# Fitting a helical minibinder to a YbjN domain

How can a binder cover hydrophobic side chains without stranding the charged groups beside them? That is the problem posed by this site on a bacterial YbjN domain-containing protein. One helix mixes alanines and an isoleucine with aspartates and glutamates, while a nearby loop offers both nonpolar side chains and polar backbone groups.

Target sequence: MATSVEDLEMYLDRLERRYERQPDGTLLVAFGPGQPPVALRVAPPVALAQAEIGPCPPDTGADAERAALLYRRLLELNASGLVHAAYGIERHQGRGHIVLASAVELANLDLNELEAVLADLDIALAEHVPELRRLVSDDTPREGAR

Starting binder, 80 residues: SSGLTPRMLHRKLSAALDRLLRVIEKYPGIPPELRDEVIAVKRKLEAIDPDSRDAVGRIEDEYGKVVVKVVREVRRLEAQ

The predicted pose of the binder on its target:
């Protein structure tokens, strides 16, 4: 079972996954083009797998309605077929950031479980990221249906 | 899984398997045997007691195996 970052590196090597180790021990695992990397960290008693999608619109002023629509969509996605992960919002210096996160108990984390968690994240991100990015970064005002 | 009731996990697995079948439809090069395998896991899920933690947990393990296979096939086809 994995108990260290080095154990996770061994698993990623055996899975032939590309990754970059950060100075703090975070492993950034590359997914497909146009998809965010997944950050793996050992935070006993769990390993955390996390992808940052991007910043939320401001939730004040002219962008407040768009932020609310985003939050509703994230809740809807959480209620659909996400098995190992959930969307959340992490605040950094007053700005919300969309995060898809999974926590896996280290006692249960072997090569096969890591591979399954990464696959589940991969397919969810591939389906959701293009939609979520359009929702948060619409540069053209939409008329009528708002 | 560890924070979900068995019934909630059962519902999430059902939706996840349906999503997996939709992904498979987008990639005609995926072997029909793999689609049949996903359908078989879905039928097992429908047949178990949704309040049984052990039974739902076994289906969760089967889901993990099939999602890996589907993602591998998707990635293989995208590399062509």
């Amino acid at each position: 079972m994995a108990t260290s970052v080095e154990d996770l590196e061994m698993y990623l090597d055996r899975l032939e996954r590309r990754y970059e180790r950060q100075p703090d021990g975070t492993l950034l695992v590359a997914f497909g083009p146009g998809q965010p990397p997944v950050a793996l960290r050992v935070a006993p008693p769990v390993a955390l797998a996390q992808a940052e999608i991007g910043p939320c619109p401001p939730d004040t002023g002219a962008d407040a309605e768009r932020a609310a629509l985003l939050y509703r969509r994230l809740l809807e996605l959480n209620a659909s077929g996400l098995v190992h992960a959930a969307y959340g919002i992490e605040r950094h210096q007053g700005r919300g950031h969309i995060v898809l996160a999974s926590a896996v108990e280290l006692a249960n984390l072997d090569l096969n479980e890591l591979e399954a968690v990464l696959a589940d994240l991969d397919i969810a991100l591939a389906e959701h990221v293009p939609e979520l990015r359009r929702l948060v970064s619409d540069d053209t005002p939409r008329e009528g249906a708002r | 899984s560890s924070g979900l009731t068995p019934r909630m996990l059962h519902r999430k697995l059902s939706a996840a398997l349906d999503r997996l079948l939709r992904v498979i439809e987008k990639y005609p090069g995926i072997p029909p045997e793999l689609r049949d395998e996903v359908i078989a896991v879905k039928r097992k899920l429908e047949a178990i007691d949704p309040d049984s933690r052990d039974a739902v947990g076994r289906i969760e393990d089967e889901y993990g195996k099939v999602v890996v296979k589907v993602v591998r096939e998707v990635r293989r086809l995208e590399a062509q």

All structures and binding changes here come from a prediction model, and none has been measured in the lab. Each variant is built on the reference, the best design so far, and compared with it. Target residues are always labelled as such; all others belong to the binder, which meets the site with helices 1 and 3.

## Helix 1 beside the target loop

The first variant is S14G/A15G. S14 has no steady contact with the target, and A15 only grazes target S80 and G81. The pair is worth a look, because it is predicted to improve binding, and it becomes the reference.

The glycines themselves contribute almost no contact. Elsewhere, K12 now rests against target L82 and L20 against target I123, while Y63 leaves target V83. Glycine usually destabilizes a helix, but trimming these side chains may let this one sit differently on the target.

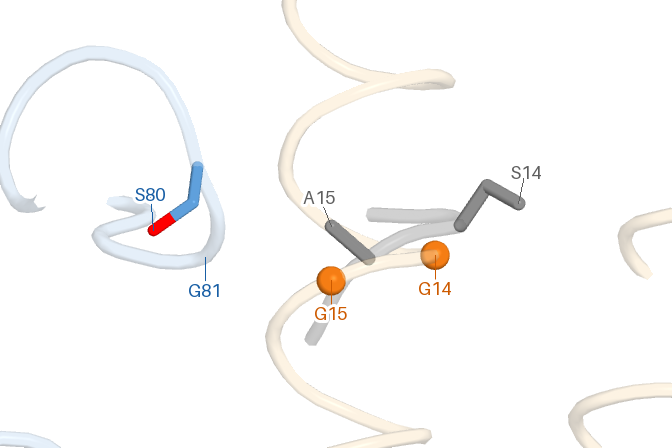
S14G/A15G near target S80 and G81, with old side chains in gray, new ones in orange and target residues in blue. The close-ups each come from a single predicted structure, whose polar contacts are dashed; a bond that most other predictions lack is treated as absent in the text.

## Helix 3 along the acidic helix

V68M lengthens a valine that lies against target E115 and A116. Following this mutation, the modelled complex shows greatly impaired binding, so V68 stays. Methionine touches the same residues, and R19 even gains contact with target I123, so the contacts do not explain the loss. Perhaps the space suits a compact side chain better than a long, flexible one.

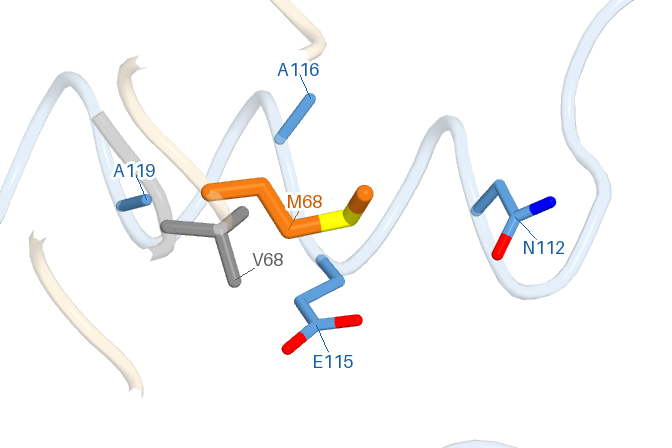
V68M with target N112, E115, A116 and A119.

K26H/R75T replaces K26, which has no lasting partner, and R75, which forms a salt bridge with target D122. According to the prediction, the pair makes the binder worse at holding the target, and it is dropped. Neither new residue engages the target, although Y63 returns to target V83. Losing a polar partner for target D122 without a replacement is a plausible cause, but K26H may contribute.

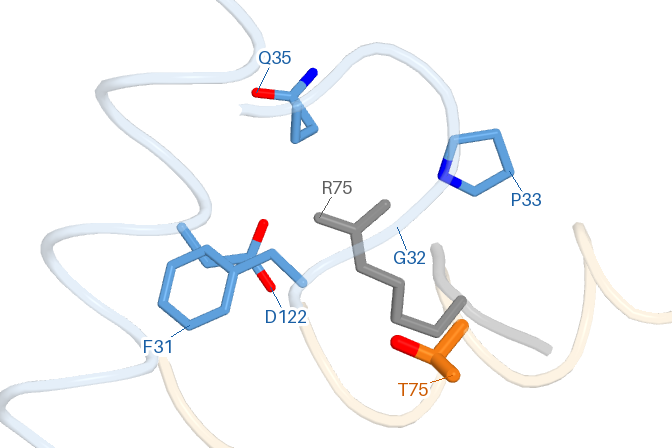
R75T with target F31, G32, P33, Q35 and D122.

## The edge and center of helix 1

R11P puts proline in place of an arginine that brushes target S80. It appears to have no effect on predicted binding, and the reference stands. P11 makes no steady contact; Y63 gains packing against target V83, while V71 loses it against target D122. Proline often disrupts helices, but may be tolerated this early in helix 1.

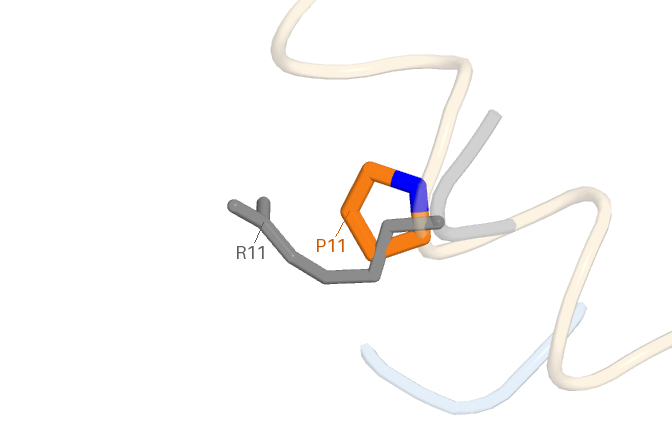
R11P, with no target residue close enough to be drawn.

A16N/L20A changes an alanine that sits against target G81 and a leucine that covers target I123. Our model estimates that the pair sharply diminishes binding, so neither is kept. N16 hydrogen-bonds to the backbone of target G81, and R75 to that of target F31. However, A20 scarcely reaches target I123, and V71 loses that contact too. The new hydrogen bonds may not repay the lost hydrophobic packing, or asparagine may crowd the loop.

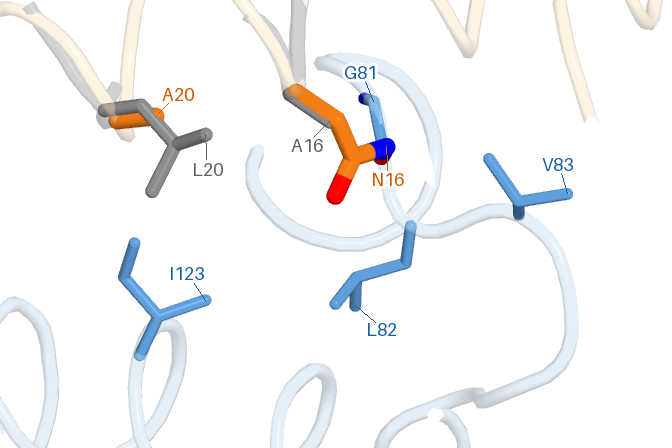
A16N/L20A with target G81, L82, V83 and I123.

## Around target D122 and I123, and back to the loop

Here V71H is examined, at a valine that lies against target A119, D122 and I123. Predicted binding is enhanced by it, and H71 joins the reference.

Histidine keeps that packing and adds a hydrogen bond to target D122, which loses its salt bridge with R75. R19 also settles against target I123, and Y63 against target V83. This single mutation earns the credit, probably because the ring can cover nonpolar surface while offering a polar nitrogen to the carboxylate.

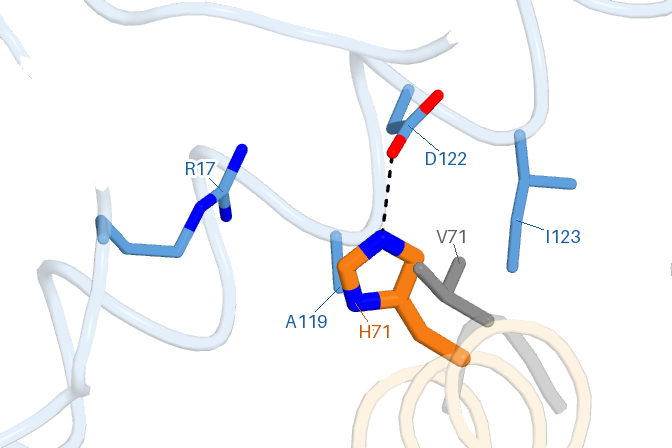
V71H with target R17, A119, D122 and I123.

R11G/E33A removes an arginine that now skims target A79, along with a helix 2 glutamate outside the interface. This variant is worth a look, because it doesn't move predicted binding. Neither replacement contacts the target steadily, which suggests that both original side chains are dispensable for binding. The reference is retained.

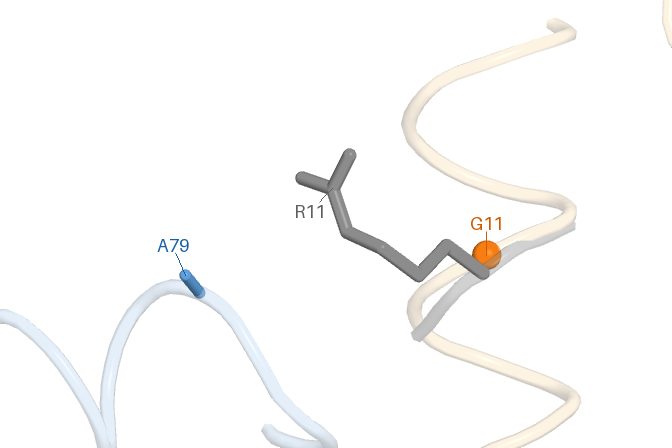
R11G beside target A79.

R19I/V67R alters both contact helices. R19 hydrogen-bonds to the backbone of target G81, forms a salt bridge with target D120 and lies along target I123, A124 and E127. V67 rests on target A119. Following the mutations, the complex shows much weaker predicted binding, and both are discarded.

I19 touches target G81 and E127 but cannot make arginine's polar bonds. R67 reaches target I123 and pairs with target D120, which loses its hydrogen bond from Y63; K26 pairs with target E127. New salt bridges seem a poor exchange for the original network, though either mutation could dominate.

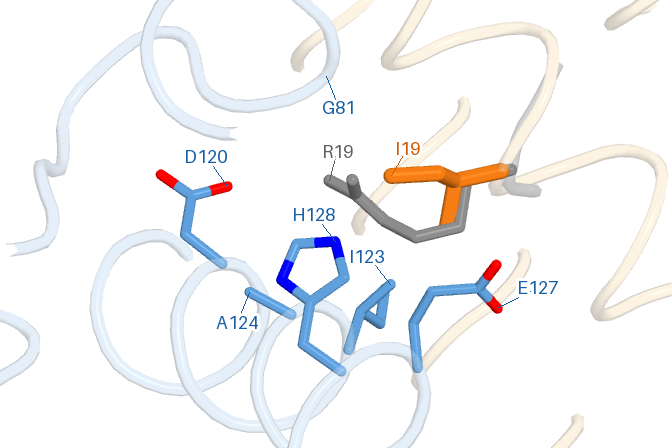
R19I with target G81, D120, I123, A124, E127 and H128.

G15E/H71V enlarges a glycine that only grazes target G81 and removes the histidine bonded to target D122. According to the prediction, this leaves the binder worse at holding the target, so G15 and H71 remain.

E15 meets target S80 and hydrogen-bonds to the backbone of target G81. V71 packs without a hydrogen bond, and R75 resumes its salt bridge with target D122. Meanwhile K12 loses its packing against target L82, and R19 against target I123. Undoing V71H could account for the decline, so the effect of E15 is unresolved.

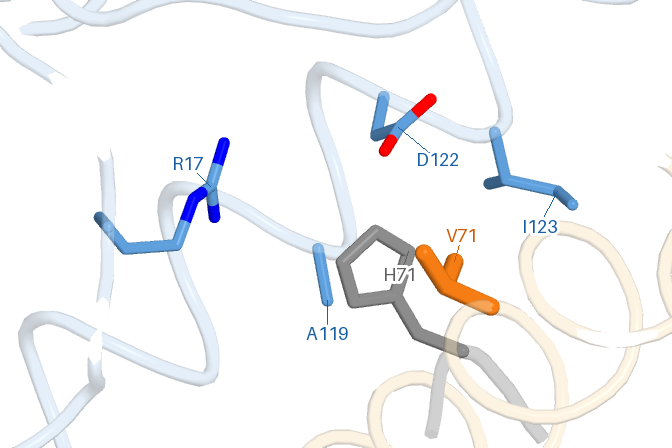
H71V with target R17, A119, D122 and I123.

## Helix 3, from target R17 to target E113

R11P/K44E/R75Q replaces three positive residues. R11 brushes target A79, K44 on helix 2 has no steady partner, and R75 sits near the like charge of target R17. The combination appears to improve binding in the model, and all three mutations are carried forward.

Q75 hydrogen-bonds to target R17 and H71 gains packing against target F31, while L20 lets go of target I123. P11 just skims target S80, and E44 stays out of contact. With H71 serving target D122, glutamine plausibly turns a repulsion into a useful bond. No variant isolates it, although R11P alone was neutral earlier.

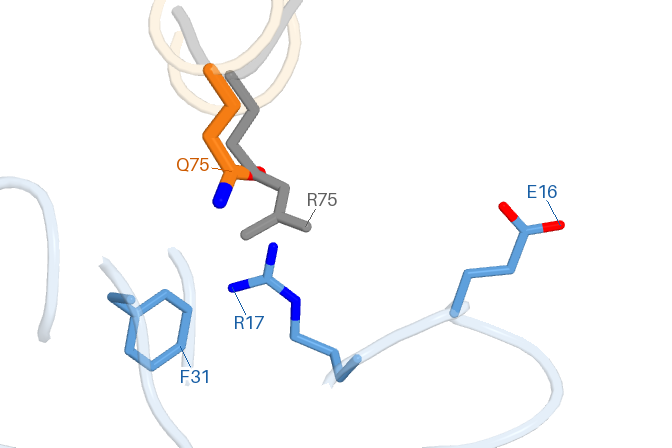
R75Q with target E16, R17 and F31.

G64K/V66L changes a glycine lightly touching target A116 and a valine with no regular contact. Our model estimates that binding does not change, and the pair is left out. K64 lies against target H84, E113 and A116 and forms a salt bridge with that glutamate, while L66 remains unengaged. Further along the helix, H71 loses target F31 and Q75 loses target R17, which might offset any gain.

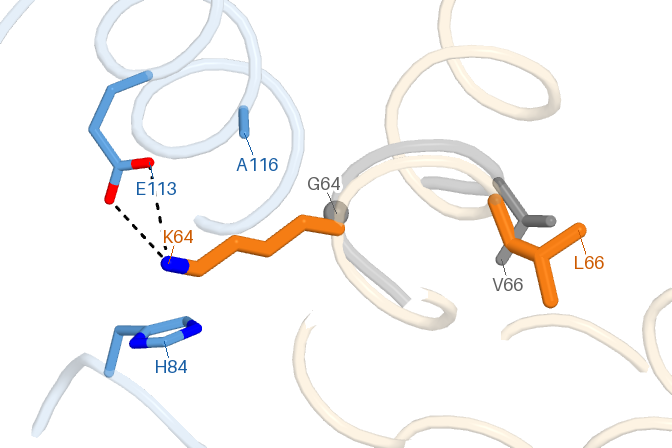
G64K/V66L with target H84, E113 and A116.

Here H71L is examined, replacing the ring that touches target F31, A119, D122 and I123 and hydrogen-bonds to the aspartate. Computed binding is diminished by it, so histidine stays.

Leucine keeps the packing except at target F31, but cannot form the hydrogen bond. V23 also leaves target I123, and Q75 leaves target R17. Histidine has now outperformed both valine and leucine, suggesting that this position rewards polar bonding as well as bulk.

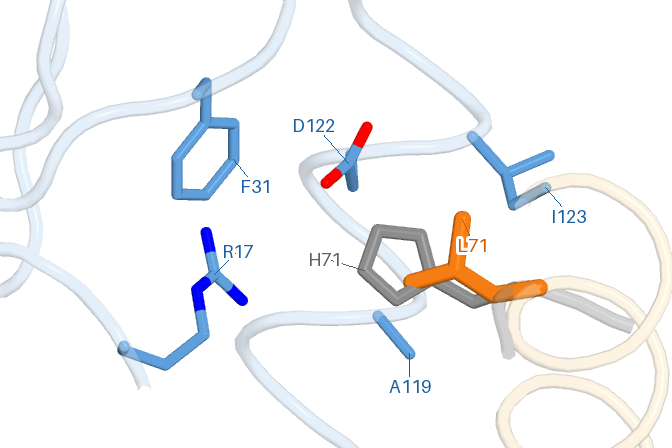
H71L with target R17, F31, A119, D122 and I123.

E33A/G64K/L77V revisits the glycine beside target A116, together with two residues that lack steady contacts. It is worth a look, because it leaves predicted binding about where it was; the reference holds. K64 again meets target A116 and pairs with target E113, while A33 and V77 find no partner. No contacts are lost elsewhere this time, so the salt bridge may simply be worth little, as is common where water competes for the charges.

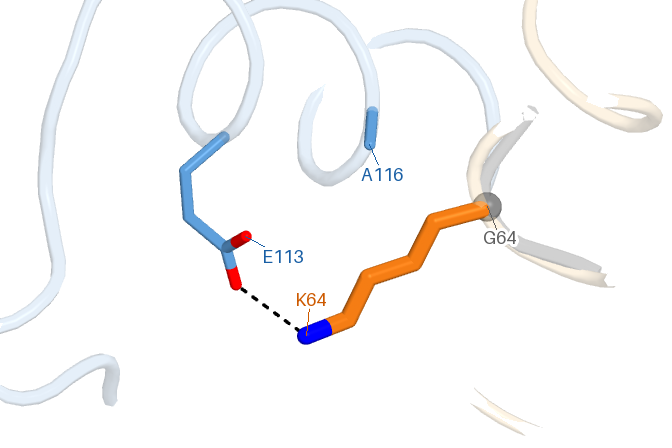
G64K with target E113 and A116.

## Helix 1, from target G81 to target E127

A16V/R19K/R22Q changes a row of contact residues. A16 sits on target G81, R19 bonds to that glycine's backbone and lies along target I123, A124 and E127, and R22 forms a salt bridge with target E127. Following these mutations, the modelled complex shows severely impaired binding, and the variant is set aside.

V16 shifts to target L82 and V83, K19 retains only target E127, and Q22 disengages. V23 also loses target I123, H71 target F31, and Q75 target R17. Extra bulk at position 16 may displace the binder, and lysine may be unable to match arginine's reach, but these effects cannot be separated from the lost salt bridge.

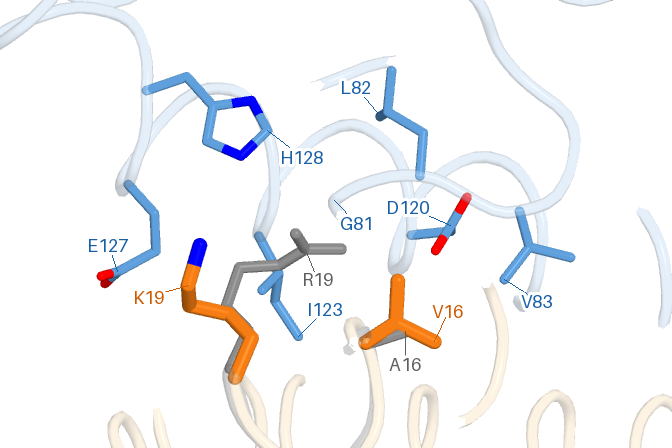
A16V and R19K with target G81, L82, V83, D120, I123, E127 and H128.

## The binder's outer surface and the face of helix 3

T5P/P32K/R35E changes one loop residue and two in helix 2, none in steady contact with the target. According to the prediction, the binder is no better or worse at holding the target, and the reference is unchanged. The replacements also stay clear of the interface, which probably explains the tolerance.

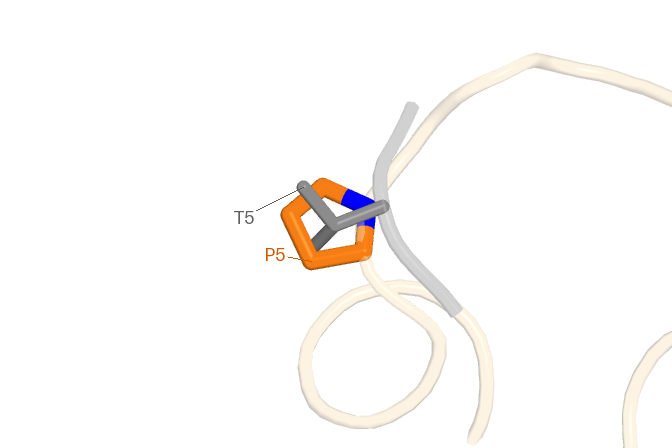
T5P, with no target residue near enough to be drawn.

S2G/E60S/V67S replaces a loop serine with no partner, a glutamate that packs against and hydrogen-bonds to target H84, and the valine on target A119. In the model, the combination appears to impair binding greatly, and it is not adopted.

G2 makes no contact, S60 only brushes target V83 and H84, and S67 hardly reaches target A119, D120 and I123. L20 takes over from V23 against target I123. The serines are probably too small to replace the lost contacts. Both variants that remove V67 fare badly, though each also changes another contact residue.

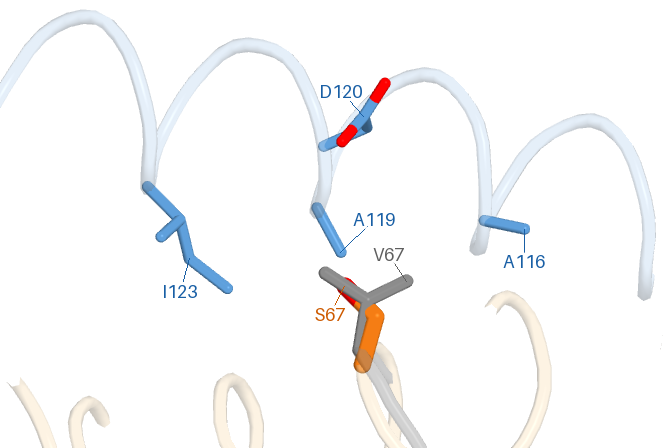
V67S with target A116, A119, D120 and I123.

## The whole interface

The best design carries R11P/S14G/A15G/K44E/V71H/R75Q. It is predicted to bind far better than the starting binder, and its interface is modelled with confidence.

Final sequence: SSGLTPRMLHPKLGGALDRLLRVIEKYPGIPPELRDEVIAVKRELEAIDPDSRDAVGRIEDEYGKVVVKVHREVQRLEAQ

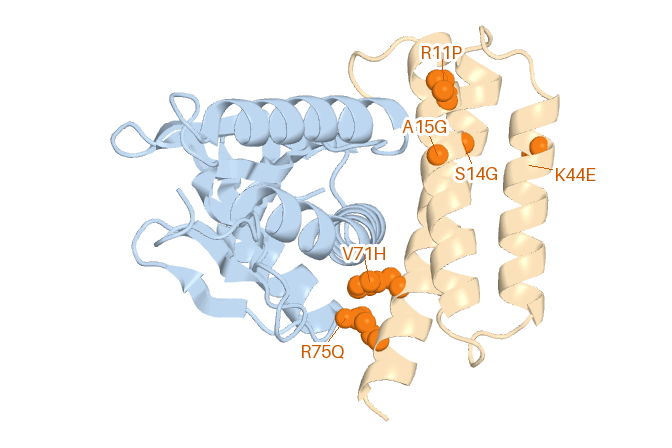
The final complex, with the target in pale blue, the binder in pale orange and side chains that differ from the start as orange spheres.

On helix 1, the predictions favor small residues near the target loop, with G14, G15 and A16, followed by arginines: R19 spans from target G81 to target E127, and R22 pairs with that glutamate. This evidence comes from combined mutations. K12 bonds to the backbone of target N78 and L82, L13 covers target V83, and V23 covers target I123, although none of these three is varied.

On helix 3, they favor compact hydrophobic residues at 67 and 68, facing target A119 and A116, and a histidine at 71 that both packs and hydrogen-bonds to target D122. Single mutations support V68 and H71 most directly. Polar partners surround them: E60 for target H84, neutral Q75 for target R17, and the unvaried Y63 and R72 for target D120 and E115.

The predictions argue against methionine at 68 or a purely aliphatic residue at 71, and against combinations that enlarge A16, replace R19 or V67, or shorten L20 or E60. An added salt bridge or hydrogen bond is no guarantee of better predicted binding. The favored designs keep the target's nonpolar surface closely covered while giving its charged groups compatible partners.